The target was a BON domain-containing protein from Planctomycetia.

Target sequence: MTTSSINDVQPRAQSALDSSPIYDLHDLHVDRQGKTLLISGSVSSFYHKQLAQEAVRSVCDGIEVINSIRVE

Starting antibody Fv, numbered sequentially along each chain: VH: EVQLVESGGGVVQPGRSLRLSCAASGFTFSSYNMHWVRQAPGKGPEWVAVIMSVEGETHSADSVKGRFTISRDNSFNTLYLQMNSLGPEDTAVYYCARDLPSLRPGYFNGAFDFWGQGTLVTVSS VL: QSVLTQPPSVSGAPGQRVTISCTGSSSNIGAGIDVHWYQQLPGRAPKLLIFDNNKRPSGVPDRFSGSKSGTSASLAITGLQTEDEAYYYCQSYDLSIDEAVFGGGTKVTVL

Predicted structure:
């Protein structure tokens, strides 16, 4: 385990998306799925999908992230 | 020390297929998003496709969508491009390129910090 | 018909300053997306020269600098040297087509 547990990082990851200056990220959701974080919802571009993943990864170290965001 | 070496180019007739390979060394290949970028003679580069380090998701340019498939084998540190239904417009040098990781938390950079030497694909009759 | 527009060529004498423009639109540079620059010597692969608008990778001399404003970006080369004769490409991302995009390139000629 890193310096943070998965139960501590899920709310921080959600907050990183909710407080992003990029509005496309505000309707995304982070859920705990066992030892991983799952990002879901939709964005308008592959670019924003990647940006959301990096926002979540920026608040968690060593925790697996699954990016299930749909690009619509 | 980072090295990217493309292979598999050649001269093919229209409608044929080719598979390109890119051998990577000097870095942790599985941690990087990887791209193919092509450059037609006398023209600027054109982005072709990306395969992500996380979950291996892919995204490709509309000009090649449905015809080209990017893939990777992290066990052999190798990136691939399967090119089907080739036409003259696909004639180019094909480069393997590494995605530059962002130094800013929560940002996606999108630059290509290392490129291979390229492999030439010529589609002609 | 590159998404990003660059002049086809610029020239300068040794020691002079040259600039290369890269004009985009509201769907790329104007959307706040970073610009990167590549140098391509004859017969060689492109090499990253400037990333994130104005940052230099290790080994790139400080006479190369970049800037971004509005929908455009600029690369400046000061103290122009004969080895700077090359093609230079800008690159960004376009949200409308959802692709990385390059300029058509600028040949720098040293007189």
């Amino acid at each position: 385990m890193t310096t943070s547990s998965i139960n501590d990082v899920q709310p921080r990851a959600q907050s990183a998306l909710d407080s992003s200056p990029i509005y496309d990220l505000h309707d995304l959701h982070v859920d705990r799925q066992g030892k991983t974080l799952l990002i879901s919802g939709s964005v308008s571009s592959f670019y924003h999908k990647q940006l959301a993943q990096e926002a979540v990864r920026s608040v968690c170290d060593g925790i697996e992230v699954i990016n299930s965001i749909r690009v619509e | 020390e980072v090295q990217l070496v493309e292979s598999g180019g050649g001269v093919v007739q229209p409608g044929r297929s080719l598979r390109l390979s890119c051998a990577a060394s000097g870095f942790t290949f599985s941690s990087y998003n990887m791209h193919w970028v092509r450059q037609a003679p006398g023209k600027g580069p054109e982005w072709v496709a990306v395969i992500m380090s996380v979950e291996g998701e892919t995204h490709s340019a509309d000009s090649v969508k449905g015809r080209f498939t990017i893939s990777r084998d992290n066990s052999f540190n190798t990136l691939y491009l399967q090119m089907n239904s080739l036409g003259p417009e696909d004639t180019a040098v094909y480069y393997c390129a590494r995605d530059l990781p962002s130094l800013r938390p929560g940002y996606f950079n999108g630059a290509f910090d290392f490129w291979g030497q390229g492999t030439l694909v010529t589609v002609s009759s | 018909q590159s998404v990003l527009t660059q002049p086809p060529s610029v020239s300068g004498a040794p020691g002079q300053r040259v600039t290369i423009s890269c004009t985009g639109s509201s769907s790329n540079i104007g959307a706040g997306i970073d610009v990167h620059w590549y140098q391509q010597l004859p017969g060689r692969a492109p090499k990253l020269l400037i990333f994130d608008n104005n940052k230099r990778p290790s080994g790139v001399p400080d006479r190369f600098s970049g800037s971004k404003s509005g929908t455009s970006a600029s690369l400046a080369i000061t103290g122009l040297q004969t080895e700077d004769e090359a093609y230079y490409y800008c690159q960004s991302y376009d949200l409308s087509i959802d692709e990385a995009v390059f300029g058509g390139g600028t040949k720098v000629t040293v007189l």

All structures and binding effects here are computed estimates, and experiments would be needed to confirm them.

The first candidate was heavy Y107R, in CDR-H3, where the tyrosine only grazed target L51 and E54. Predicted affinity was essentially unchanged, so the starting design remained the template. Arginine grazed the same residues, and its positive charge apparently gained nothing from the nearby glutamate.

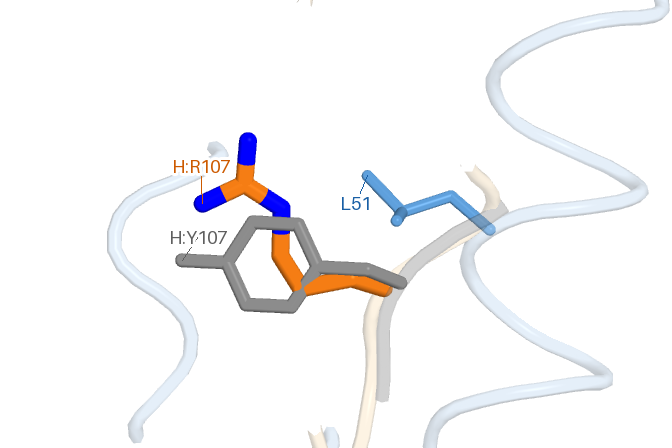
Heavy Y107R is shown near target L51, with the old side chain gray, the new one orange and the target blue. These views use one predicted model apiece and draw its polar contacts as dashes; the discussion ignores those that don't recur across predictions.

Next came heavy T58L + light Y93L. The threonine, in CDR-H2, brushed target F46, while the tyrosine, in CDR-L3, packed against target Y47. The pair scored far below the template. No reliable binding pose emerged. Leucine may have been a poor substitute for ring-to-ring packing, though either edit could have been responsible.

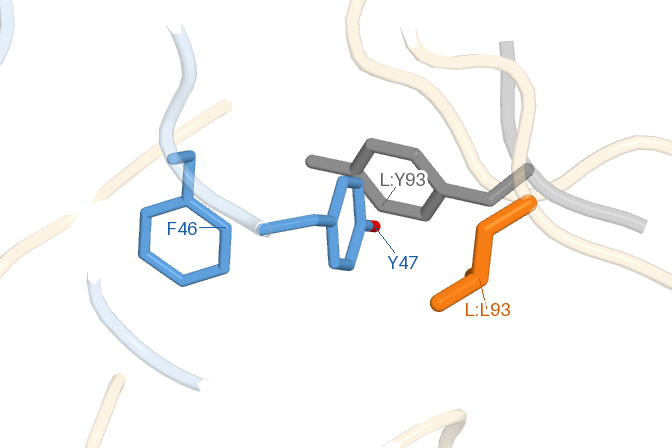
Light Y93L is shown with target F46 and Y47.

In heavy M52N + light D98F, the CDR-H2 methionine had rested on target F46 and Q50. The CDR-L3 aspartate had touched target S45 and F46 and hydrogen-bonded to the backbone of F46 and Y47. The result was a large predicted loss, with no trustworthy placement of the antibody. Phenylalanine cannot accept those hydrogen bonds, and asparagine offers less nonpolar surface than methionine, so both were plausible causes.

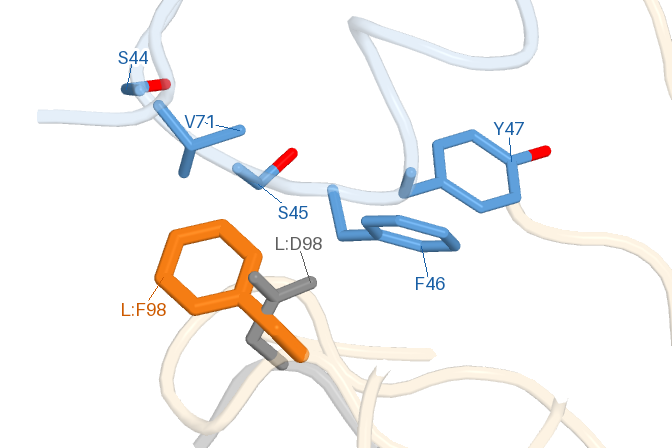
Light D98F is overlaid on the template's pose, with target S44, S45, F46, Y47 and V71.

Heavy V50W + Y107A changed a CDR-H2 valine that packed against target F46, along with the tyrosine at the edge of target L51 and E54. This was computed to be unfavorable, and the pose was uncertain. Tryptophan may have been too bulky beside F46, but the alanine's share was unknown.

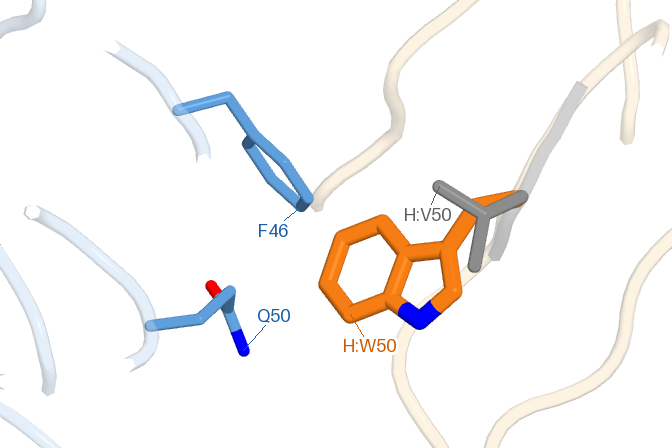
Heavy V50W is shown with target F46 and Q50.

Heavy Y107L returned to that tyrosine and its faint contact with target L51 and E54. Predicted affinity was higher, and this candidate became the template. Leucine still only skimmed those residues, while heavy E57 gained a hydrogen bond to target Q50. The benefit may have been indirect, since the local contacts did not explain it.

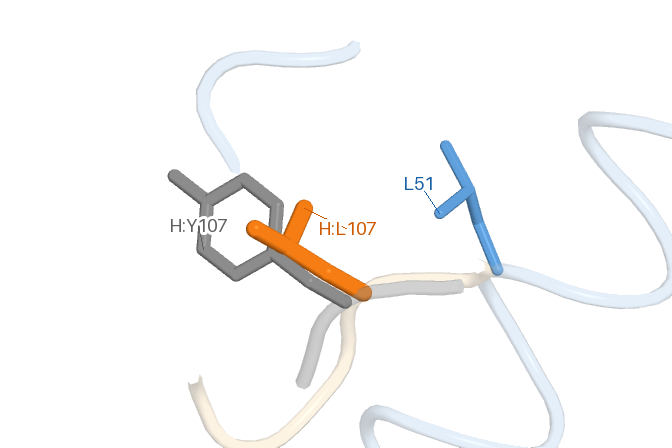
Heavy Y107L is shown beside target L51.

Heavy L107Y + light D98E restored the tyrosine at that marginal contact and lengthened the aspartate that held the backbone of target F46 and Y47. The candidate scored far below the template and lacked a dependable pose. It was simply the starting design with light D98E, which pointed to the glutamate. The charge was the same, but an extra methylene probably misplaced the carboxylate.

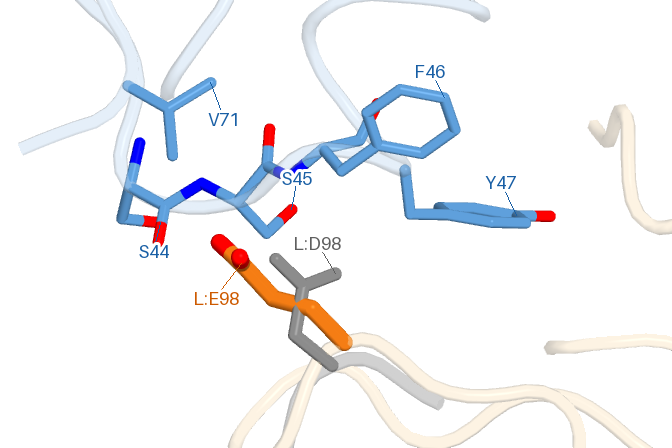
Light D98E is superimposed on the template's pose, near target S44, S45, F46, Y47 and V71.

Light I33K replaced a CDR-L1 isoleucine lying against target Y47. The edit was expected to reduce affinity. Lysine kept the packing and added a hydrogen bond to Y47, but heavy F108 lost its contact with target L51. The new bond probably did not repay the cost of bringing a charge into a nonpolar contact.

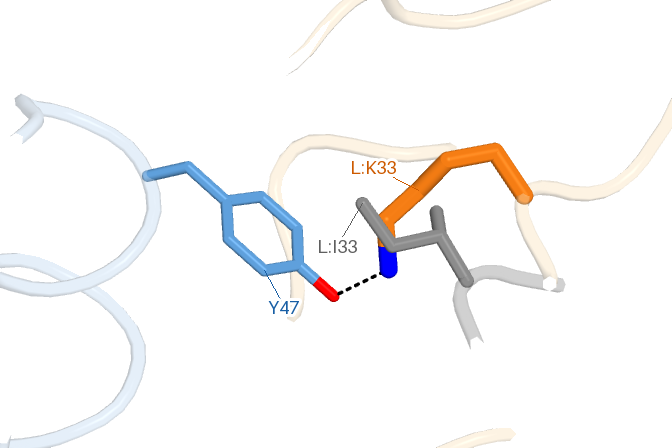
Light I33K is shown against target Y47.

Then came heavy V54L + G110L. In the template, the CDR-H2 valine packed against target R57, and the CDR-H3 glycine had no persistent contact. Together they gave a predicted gain, and both were carried forward. Heavy L54 stayed on R57, while heavy L110 now reached target Y47. Extra nonpolar surface against that ring was a likely reason, although neither edit was tested alone.

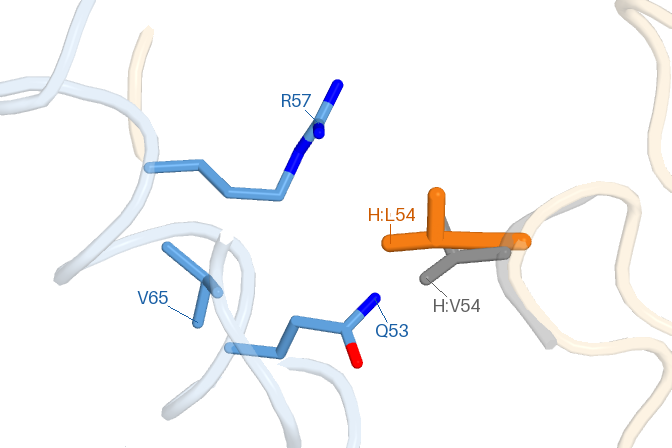
Heavy V54L is shown with target Q53, R57 and V65.

Heavy F108Y + light Y93R altered two aromatic residues. The CDR-H3 phenylalanine lay across target Y47, Q50, L51 and E54, and the light-chain tyrosine met Y47. Predicted affinity was much lower.

In a shifted pose, heavy Y108 touched L51 and made a backbone hydrogen bond with Y47, against which light R93 packed. New hydrogen bonds formed to target Q53 and R57, but heavy L54 left R57 and heavy E57 lost its bond to Q50. As with the earlier lysine, a positive charge beside Y47 may have been costly.

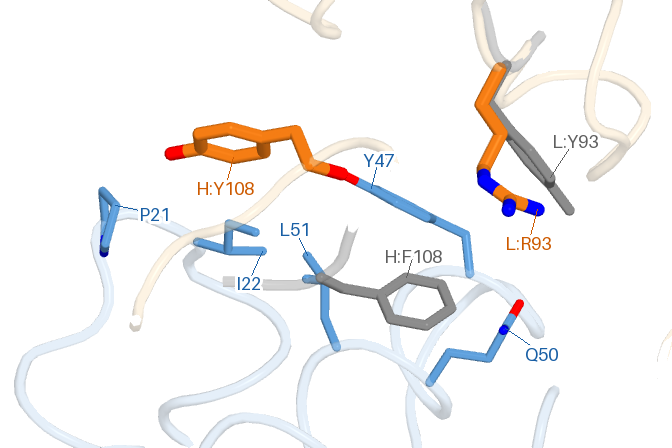
Heavy F108Y + light Y93R is shown with target P21, I22, Y47, Q50 and L51, with the old binder laid onto the new pose.

Heavy F108H changed only the phenylalanine spanning target Y47, Q50, L51 and E54. It was computed to be unfavorable. The smaller, more polar histidine scarcely reached L51, and the antibody moved. Heavy S31 and N33 gained hydrogen bonds to target R57 and Q53, respectively, but heavy L54, heavy E57 and light L95 each lost a contact. In this template, the new bonds apparently could not replace the lost packing.

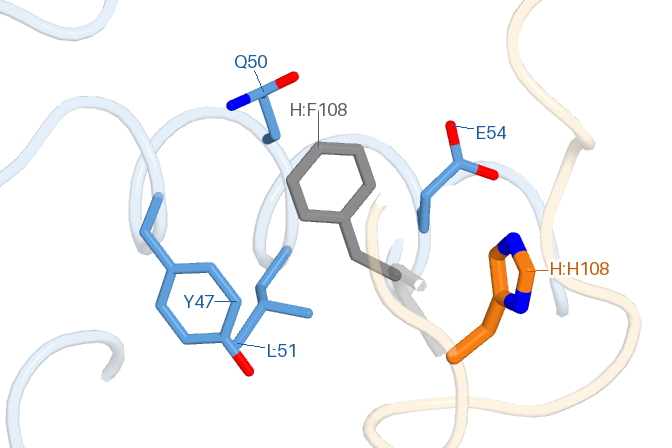
Heavy F108H is shown with target Y47, Q50, L51 and E54.

Heavy M52D + light D98T revisited the methionine on target F46 and Q50 and the aspartate bonded to the target backbone. This pair was expected to reduce affinity sharply, and the binding mode was unresolved. A charge against F46 could have been costly, as could exchanging the backbone-binding carboxylate for a short hydroxyl side chain.

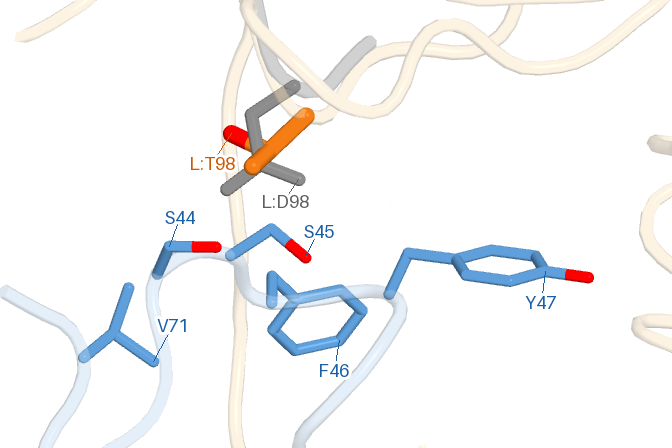
Light D98T is placed on the template's pose, with target S44, S45, F46, Y47 and V71.

Heavy L54V + P105I + F108V changed the leucine on target R57, a CDR-H3 proline grazing target S58, and the phenylalanine along the target helix. The predicted loss was large. Heavy V54 now met target I66, heavy I105 packed against S58, and heavy V108 kept Q50, L51 and E54 but missed Y47. Smaller side chains may have filled the interface less well, and removing proline may have loosened the loop.

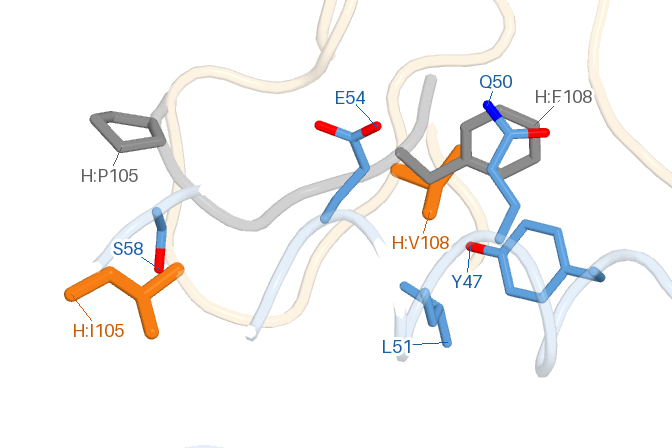
Heavy F108V and P105I are shown with target Y47, Q50, L51, E54 and S58.

Heavy H59F + F108L + light D98Q replaced a CDR-H2 histidine on target F46, the same broadly packed phenylalanine, and the backbone-binding aspartate. It scored far below the template, without a credible pose. Glutamine can accept hydrogen bonds, but it is longer than aspartate and uncharged. That could have mattered, although the three edits could not be separated.

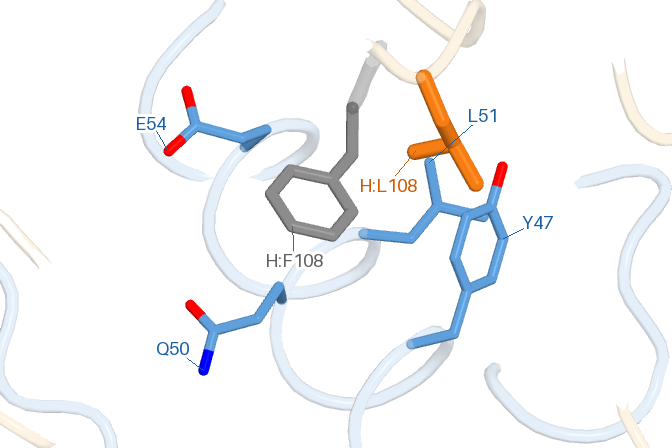
Heavy F108L is overlaid on the template's pose, with target Y47, Q50, L51 and E54.

Heavy L54F + L110Y + light D98V put rings in place of the leucines on target R57 and Y47, and valine in place of the aspartate bonded to target F46 and Y47. The combination was computed to be strongly unfavorable, and no pose was well supported. Valine's side chain cannot hydrogen-bond, and the rings may also have crowded the interface.

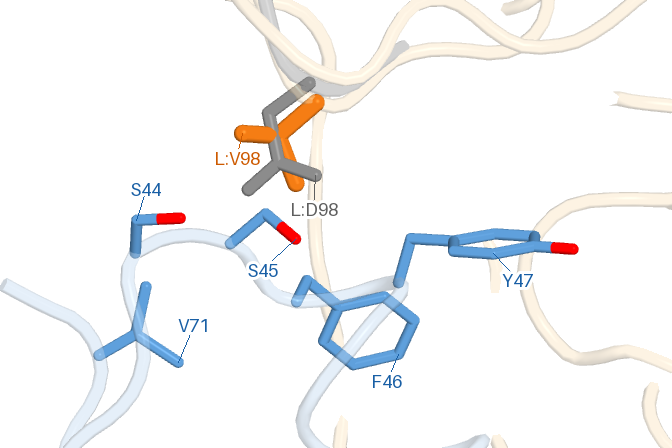
Light D98V is laid onto the template's pose, with target S44, S45, F46, Y47 and V71.

Heavy M52L + L54I + F108Y made conservative changes to the methionine on target F46 and Q50, the leucine on target R57, and the phenylalanine spanning target Y47 to E54. Predicted affinity was lower.

The pose shifted, with heavy L52 adding target Q53 and heavy I54 spreading over target Q53, R57, V65 and I66. Heavy Y108 hydrogen-bonded to Q50 but left Y47, and heavy E57 lost its own bond to Q50. Further hydrogen bonds appeared elsewhere, so the contacts did not readily explain the loss.

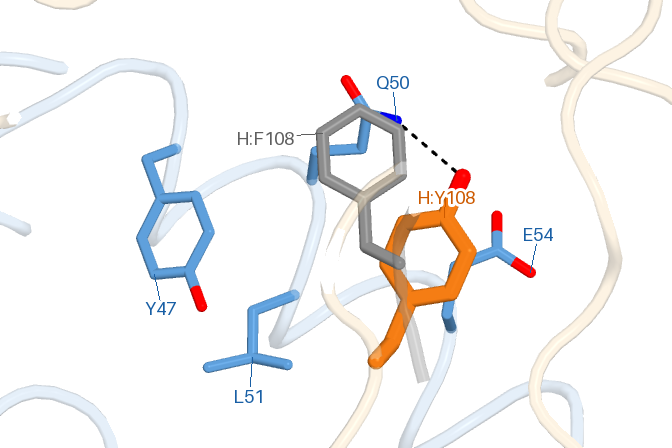
Heavy F108Y is shown with target Y47, Q50, L51 and E54.

Next was heavy E57D + G106S + F108H. The CDR-H2 glutamate packed against target F46 and K49, formed a salt bridge with K49 and hydrogen-bonded to target Q50. The CDR-H3 glycine skimmed target L51, E54, A55 and S58, and the phenylalanine covered the adjoining helix surface. This candidate scored above the template and replaced it.

Heavy D57 kept the packing and salt bridge but not the Q50 bond. Heavy S106 had no lasting contact, and heavy H108 only brushed Y47 and L51. The antibody had shifted, giving heavy S31 a backbone hydrogen bond with target R57 and extending heavy M52 onto K49 and Q53. Because the histidine alone had been a predicted loss, one or both accompanying edits evidently mattered, perhaps by suiting the new pose.

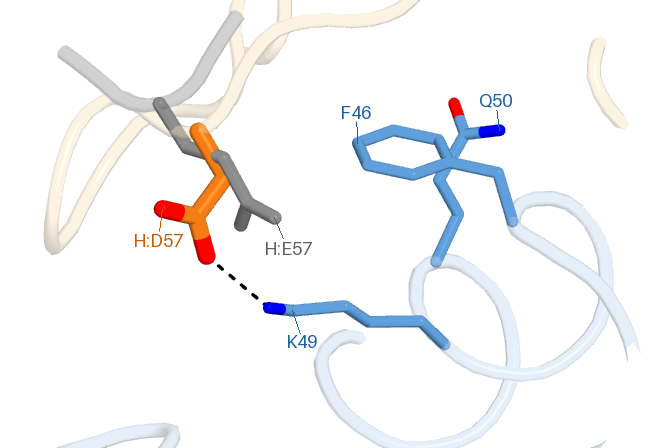
Heavy E57D is shown with target F46, K49 and Q50.

Heavy E55Q + L107F followed. In this pose, the CDR-H2 glutamate lay against target I66 and N67 and hydrogen-bonded to the N67 backbone, while the leucine touched target P21. The pair was expected to enhance affinity and became the template.

Heavy Q55 stayed on I66 and bonded to the backbone of both target V65 and N67, whereas heavy F107 only grazed target L51. An amide can donate as well as accept hydrogen bonds, which suits an exposed strand edge. That was a plausible explanation, though the edits were not separated.

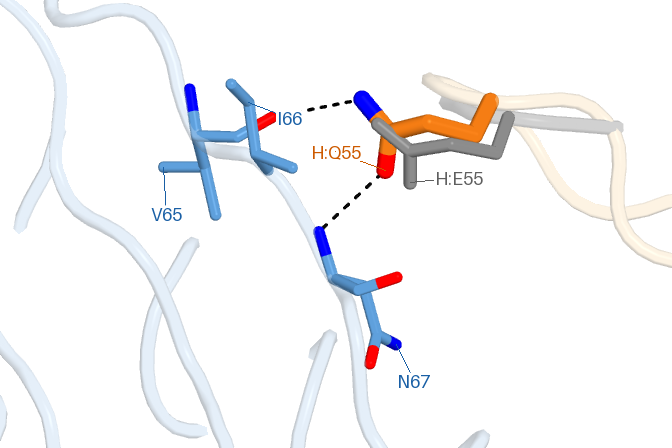
Heavy E55Q is shown with target V65, I66 and N67.

Heavy Q55M + H59I changed that strand-bonded glutamine and the histidine against target F46. The outcome was a large predicted loss. Methionine packed against target I66 and N67 without the backbone bonds, and isoleucine still met F46. As the pose shifted, heavy S53 lost its hydrogen bond to target R57 and heavy H108 its packing on target L51. Nonpolar contact probably could not replace the strand bonds, although the isoleucine may have contributed.

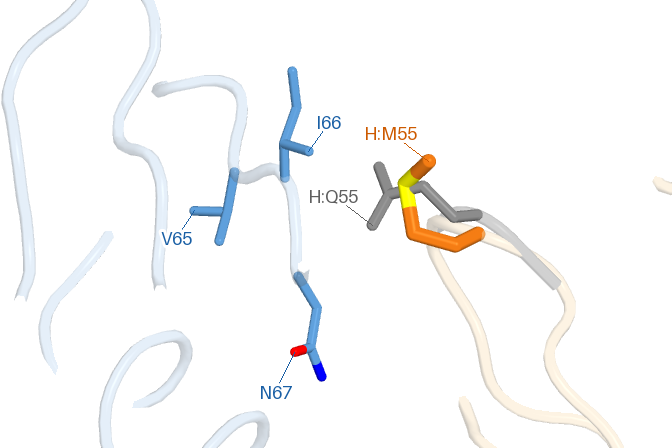
Heavy Q55M is shown with target V65, I66 and N67.

The best design overall therefore carried heavy V54L + E55Q + E57D + G106S + Y107F + F108H + G110L, with the light chain unchanged. Its predicted affinity was far higher than at the start, and its modelled interface was well defined.

Final sequence: VH: EVQLVESGGGVVQPGRSLRLSCAASGFTFSSYNMHWVRQAPGKGPEWVAVIMSLQGDTHSADSVKGRFTISRDNSFNTLYLQMNSLGPEDTAVYYCARDLPSLRPSFHNLAFDFWGQGTLVTVSS VL: QSVLTQPPSVSGAPGQRVTISCTGSSSNIGAGIDVHWYQQLPGRAPKLLIFDNNKRPSGVPDRFSGSKSGTSASLAITGLQTEDEAYYYCQSYDLSIDEAVFGGGTKVTVL

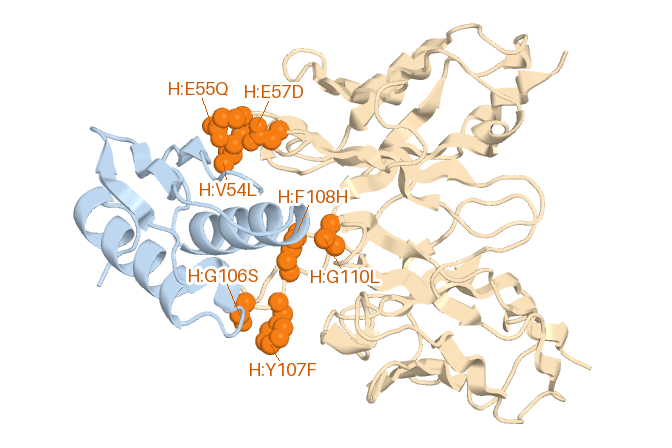
The final complex is shown with the target pale blue, the binder pale orange and the changed side chains as orange spheres.

For this target, the predictions favored enclosing the aromatic pair F46 and Y47 with largely nonpolar side chains. Heavy V50, M52 and H59 covered F46, while heavy L110 and light I33, Y93 and L95 surrounded Y47. They also favored a short carboxylate at light 98 to hold that pair's backbone. Every candidate replacing it was a large predicted loss, though each carried other edits.

Farther along the target, the favored design had an acid at heavy 57 for K49, heavy S31 and S53 hydrogen-bonding to R57, and heavy L54 against Q53, R57 and V65. An amide at heavy 55 suited the strand backbone at V65 and N67. Heavy 108 depended on context, with phenylalanine preferred in the earlier pose and histidine accepted only alongside other edits.

The predictions argued against positive charges beside target Y47 and, less certainly, against great bulk at heavy 50, short polar residues at heavy 52 and a nonpolar side chain at heavy 55. Added hydrogen bonds were no assurance of a predicted gain when existing contacts were given up.